Designing a minibinder against a Brevibacillus DUF1885 family protein

The target is a DUF1885 family protein from Brevibacillus.

Target sequence: MNMQSAYVYLVDGSIASTVTLEDVKTFLQKYRKKTSKTGQQLDWNYTDASFPYHIEEPAEGKDTFFILKGKDQNLYKYVIIGVGTRLKDNQERAFIQVSIPDTATQNDKSKGNEYCRYLAREVKGELHLFNGRIQYFQPRKP

Starting binder sequence: GKLSEDEFIEKLKEKYPDKKEYKKYFTKENVQILASAFILPEEEFTEEYLRDSYKEEQVEAIKLMREVYLQ

Folding the sequences together gives this model.
Amino acid sequence: MNMQSAYVYLVDGSIASTVTLEDVKTFLQKYRKKTSKTGQQLDWNYTDASFPYHIEEPAEGKDTFFILKGKDQNLYKYVIIGVGTRLKDNQERAFIQVSIPDTATQNDKSKGNEYCRYLAREVKGELHLFNGRIQYFQPRKP
Amino acid sequence: GKLSEDEFIEKLKEKYPDKKEYKKYFTKENVQILASAFILPEEEFTEEYLRDSYKEEQVEAIKLMREVYLQ
Repeated sequence: MNMQSAYVYLVDGSIASTVTLEDVKTFLQKYRKKTSKTGQQLDWNYTDASFPYHIEEPAEGKDTFFILKGKDQNLYKYVIIGVGTRLKDNQERAFIQVSIPDTATQNDKSKGNEYCRYLAREVKGELHLFNGRIQYFQPRKP
Repeated sequence: GKLSEDEFIEKLKEKYPDKKEYKKYFTKENVQILASAFILPEEEFTEEYLRDSYKEEQVEAIKLMREVYLQ
């Protein structure tokens, strides 16, 4: 099974040097609340539009990853979100990884892009997108 | 007031009668899938984000849906 992954690295200027799965779940809950407030012209469930997944935490992924499993499997299947560290530019850097398996849908990839950008903004990280582009969310000096 | 999904879709069809190639996206399913894109604040609703996240034909549909949403 092949996967496409995006990475949010915690770097100099990020809010912290480490990140846990619980931190990531907290950030995603903020995302759900934020998006539920922005859809005021529509009378339908905005949270399901922005976050159409249940969070599943299999035992083999304890402290390392969880699975976003689609509520409607015809539209959304799964996104995998994890945390780790790796050597980057001769420094050990914490990261958040958003992975889209080949068996997932294009809708899952679109949500993966939404979540990795949001997470990067939240941690002020260095985002390596699925297409290889890099975006920087660290604050700039005045 | 707020629009139901059916009302939103009917407004899309009414506003864009000549956009036949994008009418396939004017369904409840696609409106719900694309909603998080077309509801973004102005500073986040960028061509770059849309091209990174969606197929090119979906990007135009998202822009059309956003025009109705912002009315």

Every structure and binding outcome here is computed rather than measured.

The first variant changes the binder by S4->R + I39->A + Y54->D. Loop residue S4 grazes target D43 and W44, I39 in helix 3 rests on target Y46, and loop residue Y54 touches target S110 and hydrogen-bonds to E114. Predicted binding strength is far lower than for the starting design, which remains the running best. No reliable complex emerges. Stripping away nonpolar surface at positions 39 and 54 may be responsible, though the changes cannot be separated.

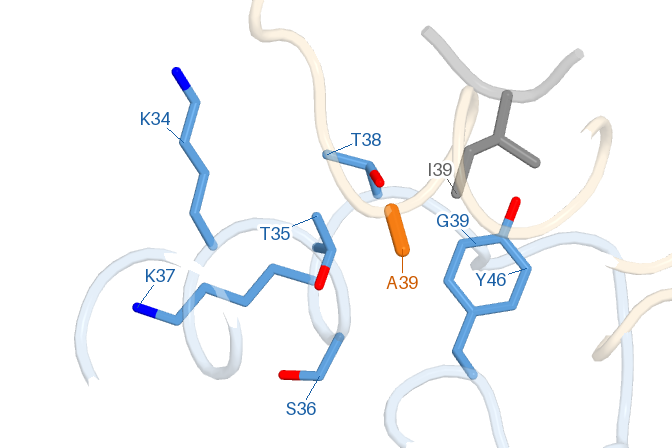
Binder I39->A overlaid on the earlier pose near target T38, G39 and Y46, with the old side chain gray, the new one orange and target residues blue. Throughout, dashed lines are the polar contacts of just the one model drawn; the discussion ignores those that don't recur across predictions.

E5->F replaces a helix 1 glutamate that lies against target W44. The computed verdict on binding is steady, and the change is not kept. Phenylalanine meets the same tryptophan, suggesting that a ring adds little to what glutamate already supplies.

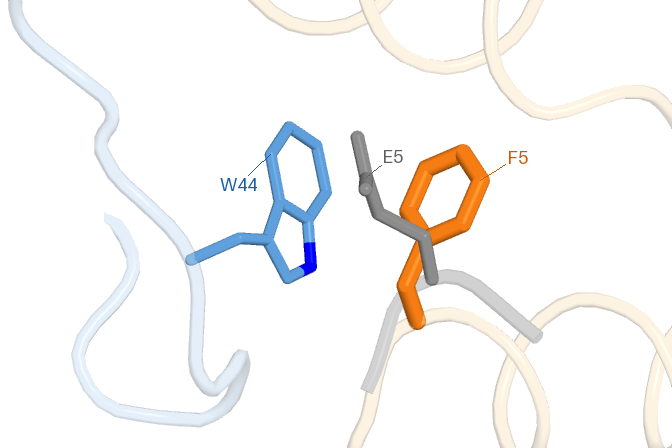
Binder E5->F beside target W44.

E5->K + K55->L reverses the charge beside target W44 and replaces a loop lysine that only brushes target Q106. The pair is predicted to enhance binding and becomes the running best. Binder K5 still touches W44, L55 settles against Q106, and binder S36 gains contact with target Y46. Leucine's closer packing is a plausible cause, but neither change is tested alone.

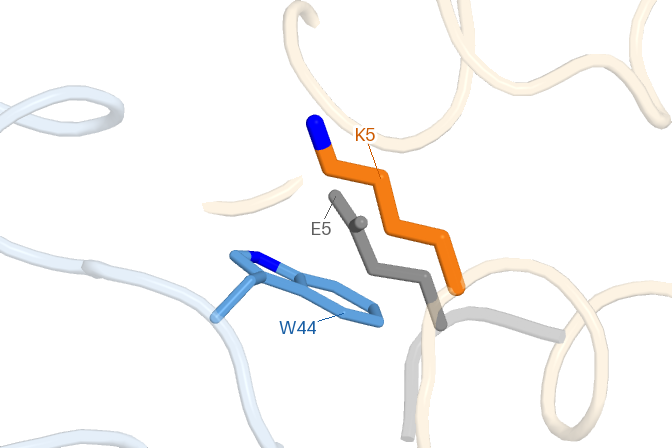
Binder E5->K beside target W44.

I39->R puts arginine where isoleucine now contacts target T38 and Y46. It leaves a far weaker predicted binder, with no dependable placement on the target. A long, charged side chain probably cannot make up for the water it would shed in this largely nonpolar spot.

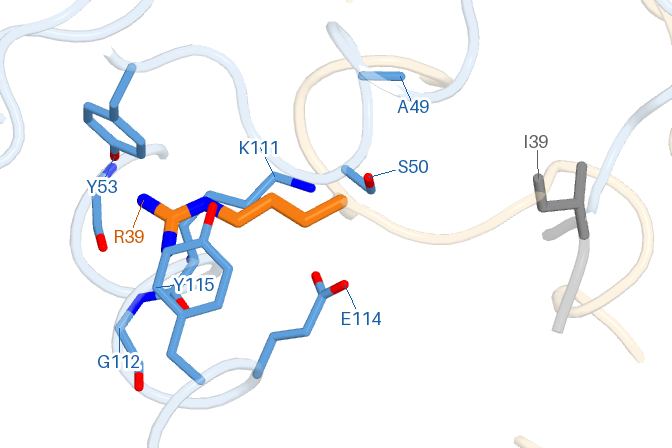
Binder I39->R overlaid on the earlier pose, near target Y53, D108, K111 and E114.

K5->E + E29->T + I39->F restores the glutamate beside target W44 and alters helix 3, where E29 touches target L75 and I39 touches T38 and Y46. Relative to the running best, this is a better binder in prediction, and all three changes carry forward. Binder E5 and T29 keep their predecessors' partners, while F39 reaches target L42 and W44 as well as T38 and Y46. Fuller coverage of this hydrophobic patch may explain the gain, although the other changes could contribute.

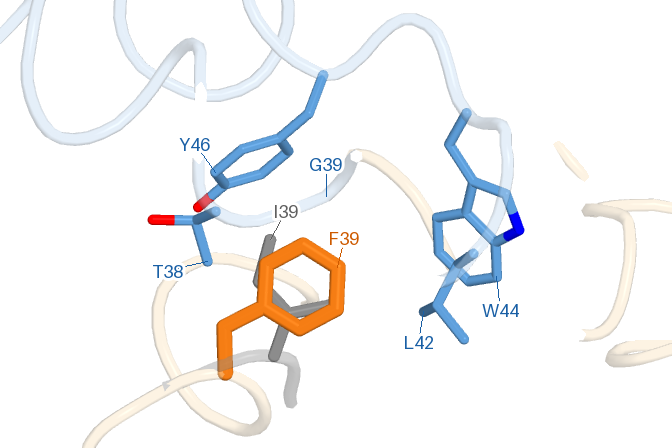
Binder I39->F among target T38, L42, W44 and Y46.

A35->Y + S36->T + S53->H enlarges three small residues. In helix 3, A35 sits against target Y46 and S36 hydrogen-bonds to target Y46, K111 and E114; in helix 4, S53 bonds to target Q106, S110 and N113. Modelled binding strength falls far below the running best, and no convincing complex forms. Crowding at closely fitted positions seems likely, with no single change identifiable as the cause.

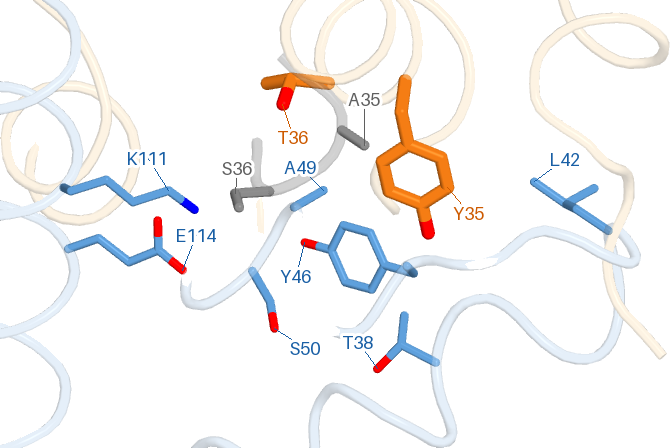
Binder S36->T and A35->Y overlaid on the earlier pose, near target L42, Y46, K111 and E114.

A35->T + Q58->Y alters the alanine against target Y46 and a helix 5 glutamine that skims target Q106 and N107. The predicted verdict is much worsened binding. Binder T35 still meets Y46 and Y58 finds no lasting partner, while hydrogen bonds from binder S36 to target Y46 and from binder S53 to target Q106 disappear. Threonine's branch may hold the helix slightly away from the target.

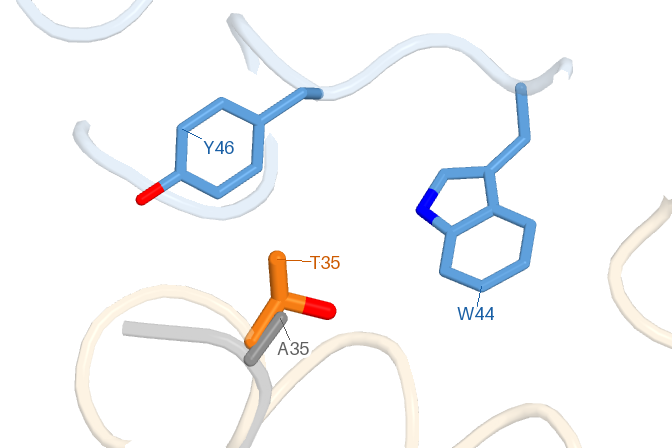
Binder A35->T beside target W44 and Y46.

K2->L + S36->V replaces a loop lysine lying on target Q41 and the serine bonded to target Y46, K111 and E114. The prediction is that this sharply reduces binding. Binder L2 touches target L42, and V36 presses against target Y46, S50 and E114 without the serine's hydrogen bonds. Valine has no hydroxyl, so it probably covers polar groups while leaving them unsatisfied, though L2 may share the blame.

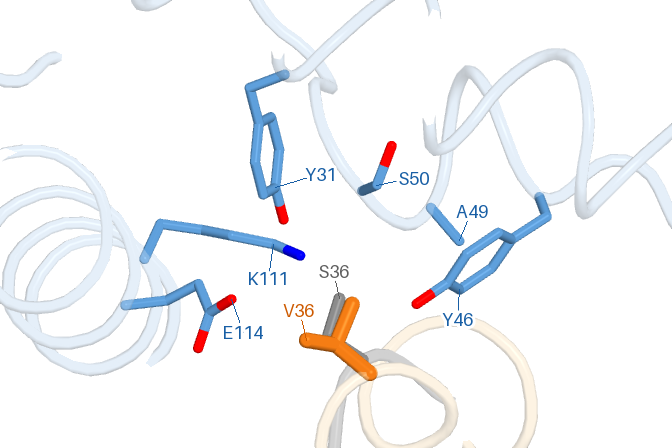
Binder S36->V among target Y46, S50, K111 and E114.

Q32->L exchanges a helix 3 glutamine that makes only glancing contact with target N45 and A49. The change leaves a stronger predicted binder and joins the running best. Leucine lies against target Y46; elsewhere, binder E5 gains a hydrogen bond to the target's N45 backbone and binder T29 loosens from target L75. This gain belongs to a single change, probably because a helix-friendly, nonpolar side chain extends the packing around Y46.

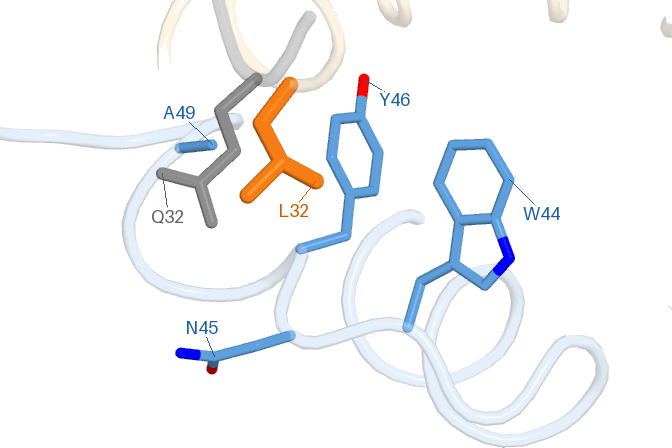
Binder Q32->L near target W44, N45, Y46 and A49.

F38->V + F39->L removes two rings from helix 3, the first touching target W44 and the second T38, L42, W44 and Y46. The result is computed to be about equivalent to the running best, which keeps its phenylalanines. Binder V38 has no persistent partner, but L39 retains L42, W44 and Y46, and binder A35 now reaches W44. An aliphatic side chain apparently can serve this patch too.

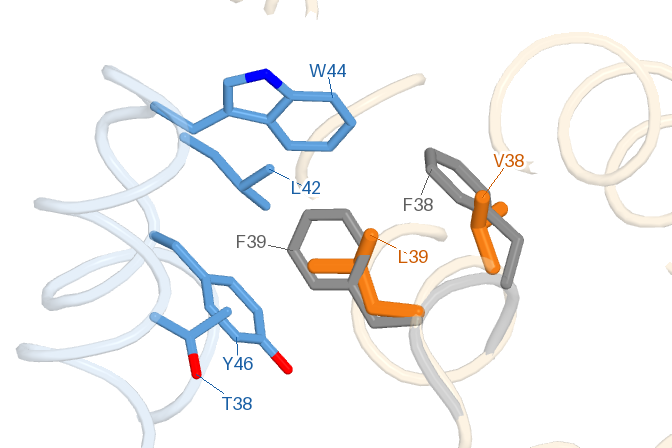
Binder F39->L and F38->V near target T38, L42, W44 and Y46.

Y49->E replaces a helix 4 tyrosine resting on target R117. Expected binding strength is far lower than for the running best. Glutamate forms a salt bridge with target R133 instead, the binder shifts, and target Y46 loses its packing with binder L32 and a hydrogen bond with S36. The new charge pair seems a poor trade for the tyrosine's packing and the alignment it supports.

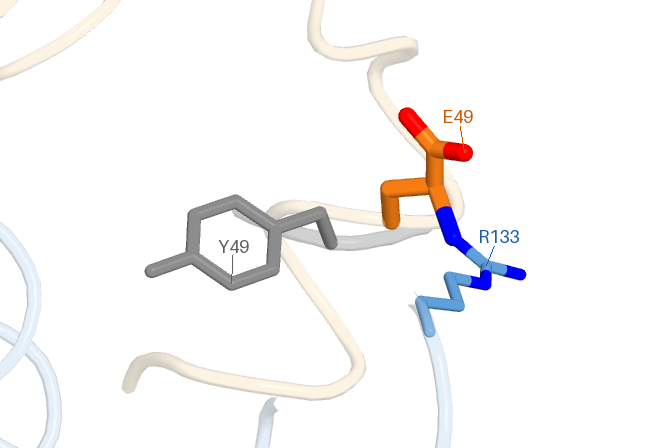
Binder Y49->E beside target R133, with the old binder overlaid on the new pose.

E5->G + L32->Y + Y54->L alters the residues that contact target W44 and N45, Y46, and S110, respectively. The computed verdict is greatly worsened binding. With no trustworthy pose, contacts cannot explain the loss. Glycine may loosen helix 1, tyrosine may crowd position 32, or leucine may fit poorly at 54.

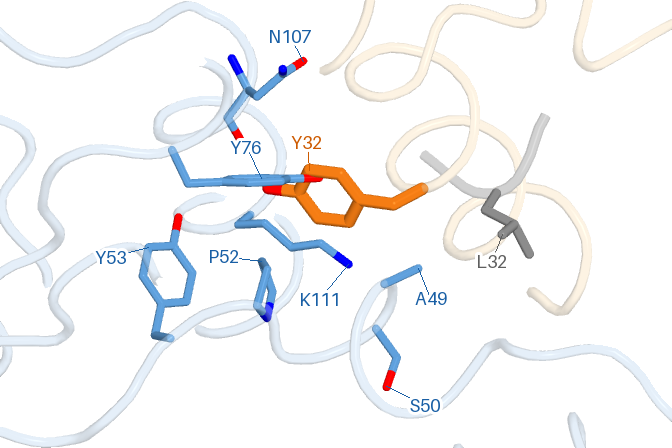
Binder L32->Y overlaid on the earlier pose, near target A49, Y53, Y76 and K111.

Y49->E + S53->D places two acids in helix 4, where Y49 touches target R117 and S53 touches N113 while making backbone hydrogen bonds with Q106 and S110. This is predicted to reduce binding severely. The binder docks differently, with E49 paired to target R133, and D53 paired to target R117 and hydrogen-bonded to N131. Again, added salt bridges appear not to compensate for losing the earlier fit.

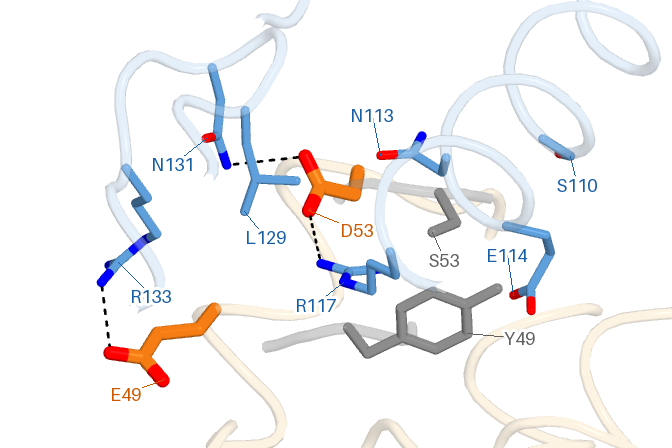
Binder S53->D and Y49->E near target N113, R117, N131 and R133.

A35->I enlarges only the alanine facing target Y46. It leaves a much weaker binder in prediction. Isoleucine contacts target W44 instead, and binder S36 loses a hydrogen bond to Y46, as it does with threonine at 35. The position seems to lack room for a branched side chain, whether polar or nonpolar.

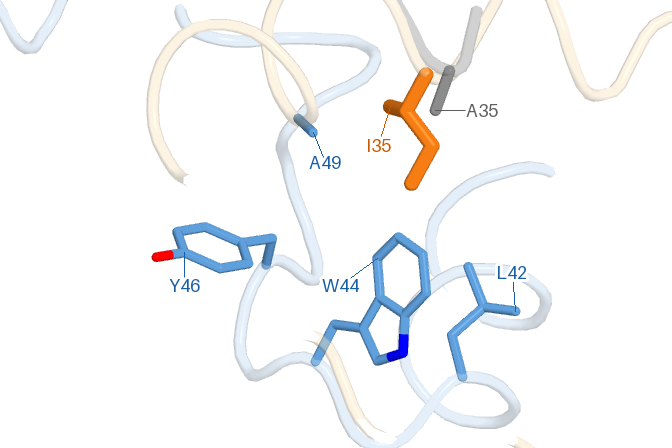
Binder A35->I among target L42, W44, Y46 and A49.

T29->E + F39->Y restores glutamate where threonine grazes target L75 and adds a hydroxyl to the ring contacting target T38, L42, W44 and Y46. Relative to the running best, this makes a far poorer predicted binder. Binder E29 regains L75, but Y39 trades T38 and W44 for target G39, and hydrogen bonds to target W44, N45 and Y46 are lost. Since earlier running bests carry E29, suspicion falls on the hydroxyl, which may be hard to bury here.

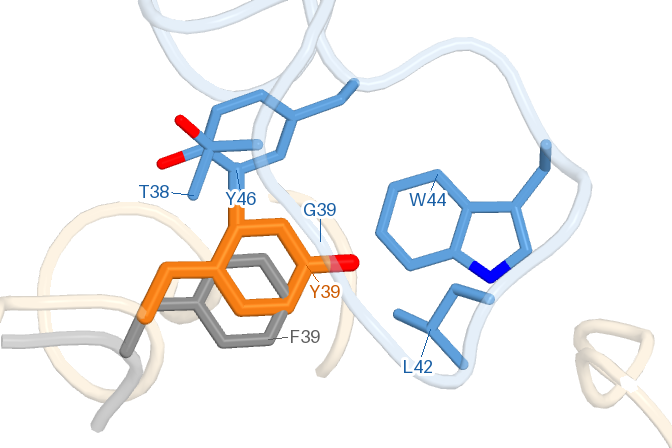
Binder F39->Y among target T38, G39, L42, W44 and Y46.

L32->W + E48->Y replaces the leucine on target Y46 and a helix 4 glutamate against target R133. Predicted binding strength is far below the running best, and no credible complex is found. Tryptophan may be too bulky, or the acid near R133 may be missed; this variant cannot distinguish the two.

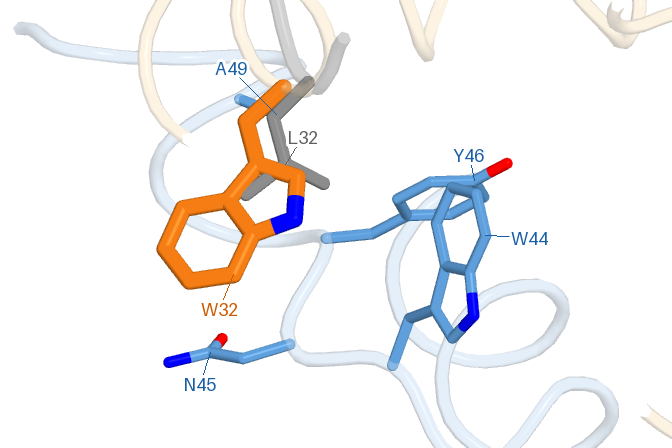
Binder L32->W near target W44, N45, Y46 and A49.

The best design overall is the variant that introduces Q32->L. It differs from the start by E29->T + Q32->L + I39->F + K55->L and is predicted to bind far better, with a confidently modelled interface.

Final binder sequence: GKLSEDEFIEKLKEKYPDKKEYKKYFTKTNVLILASAFFLPEEEFTEEYLRDSYLEEQVEAIKLMREVYLQ

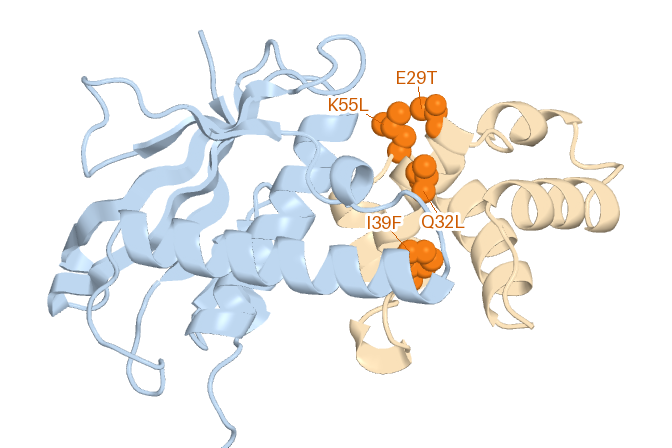
The final complex, with the target pale blue, the binder pale orange and side chains that differ from the start as orange spheres.

The predictions favor a binder whose helix 3 covers target L42, W44 and Y46 with well-fitted nonpolar side chains: leucine at 32, a small alanine at 35, and phenylalanine at 39, where leucine does about as well alongside valine at 38. Next to these, they favor serine at 36, which hydrogen-bonds to target Y46, K111 and E114. Binder position 5, beside W44, accepts quite varied side chains.

Around helix 4, the favored arrangement keeps binder Y49 on target R117, D52 paired with target R133, and S53 and Y54 against target S110, with L55 on target Q106. The predictions argue most directly against arginine at 39, added bulk at 35 and glutamate at 49. Less directly, since other changes accompany them, they discourage large rings at 32, tyrosine at 39 and replacing either serine.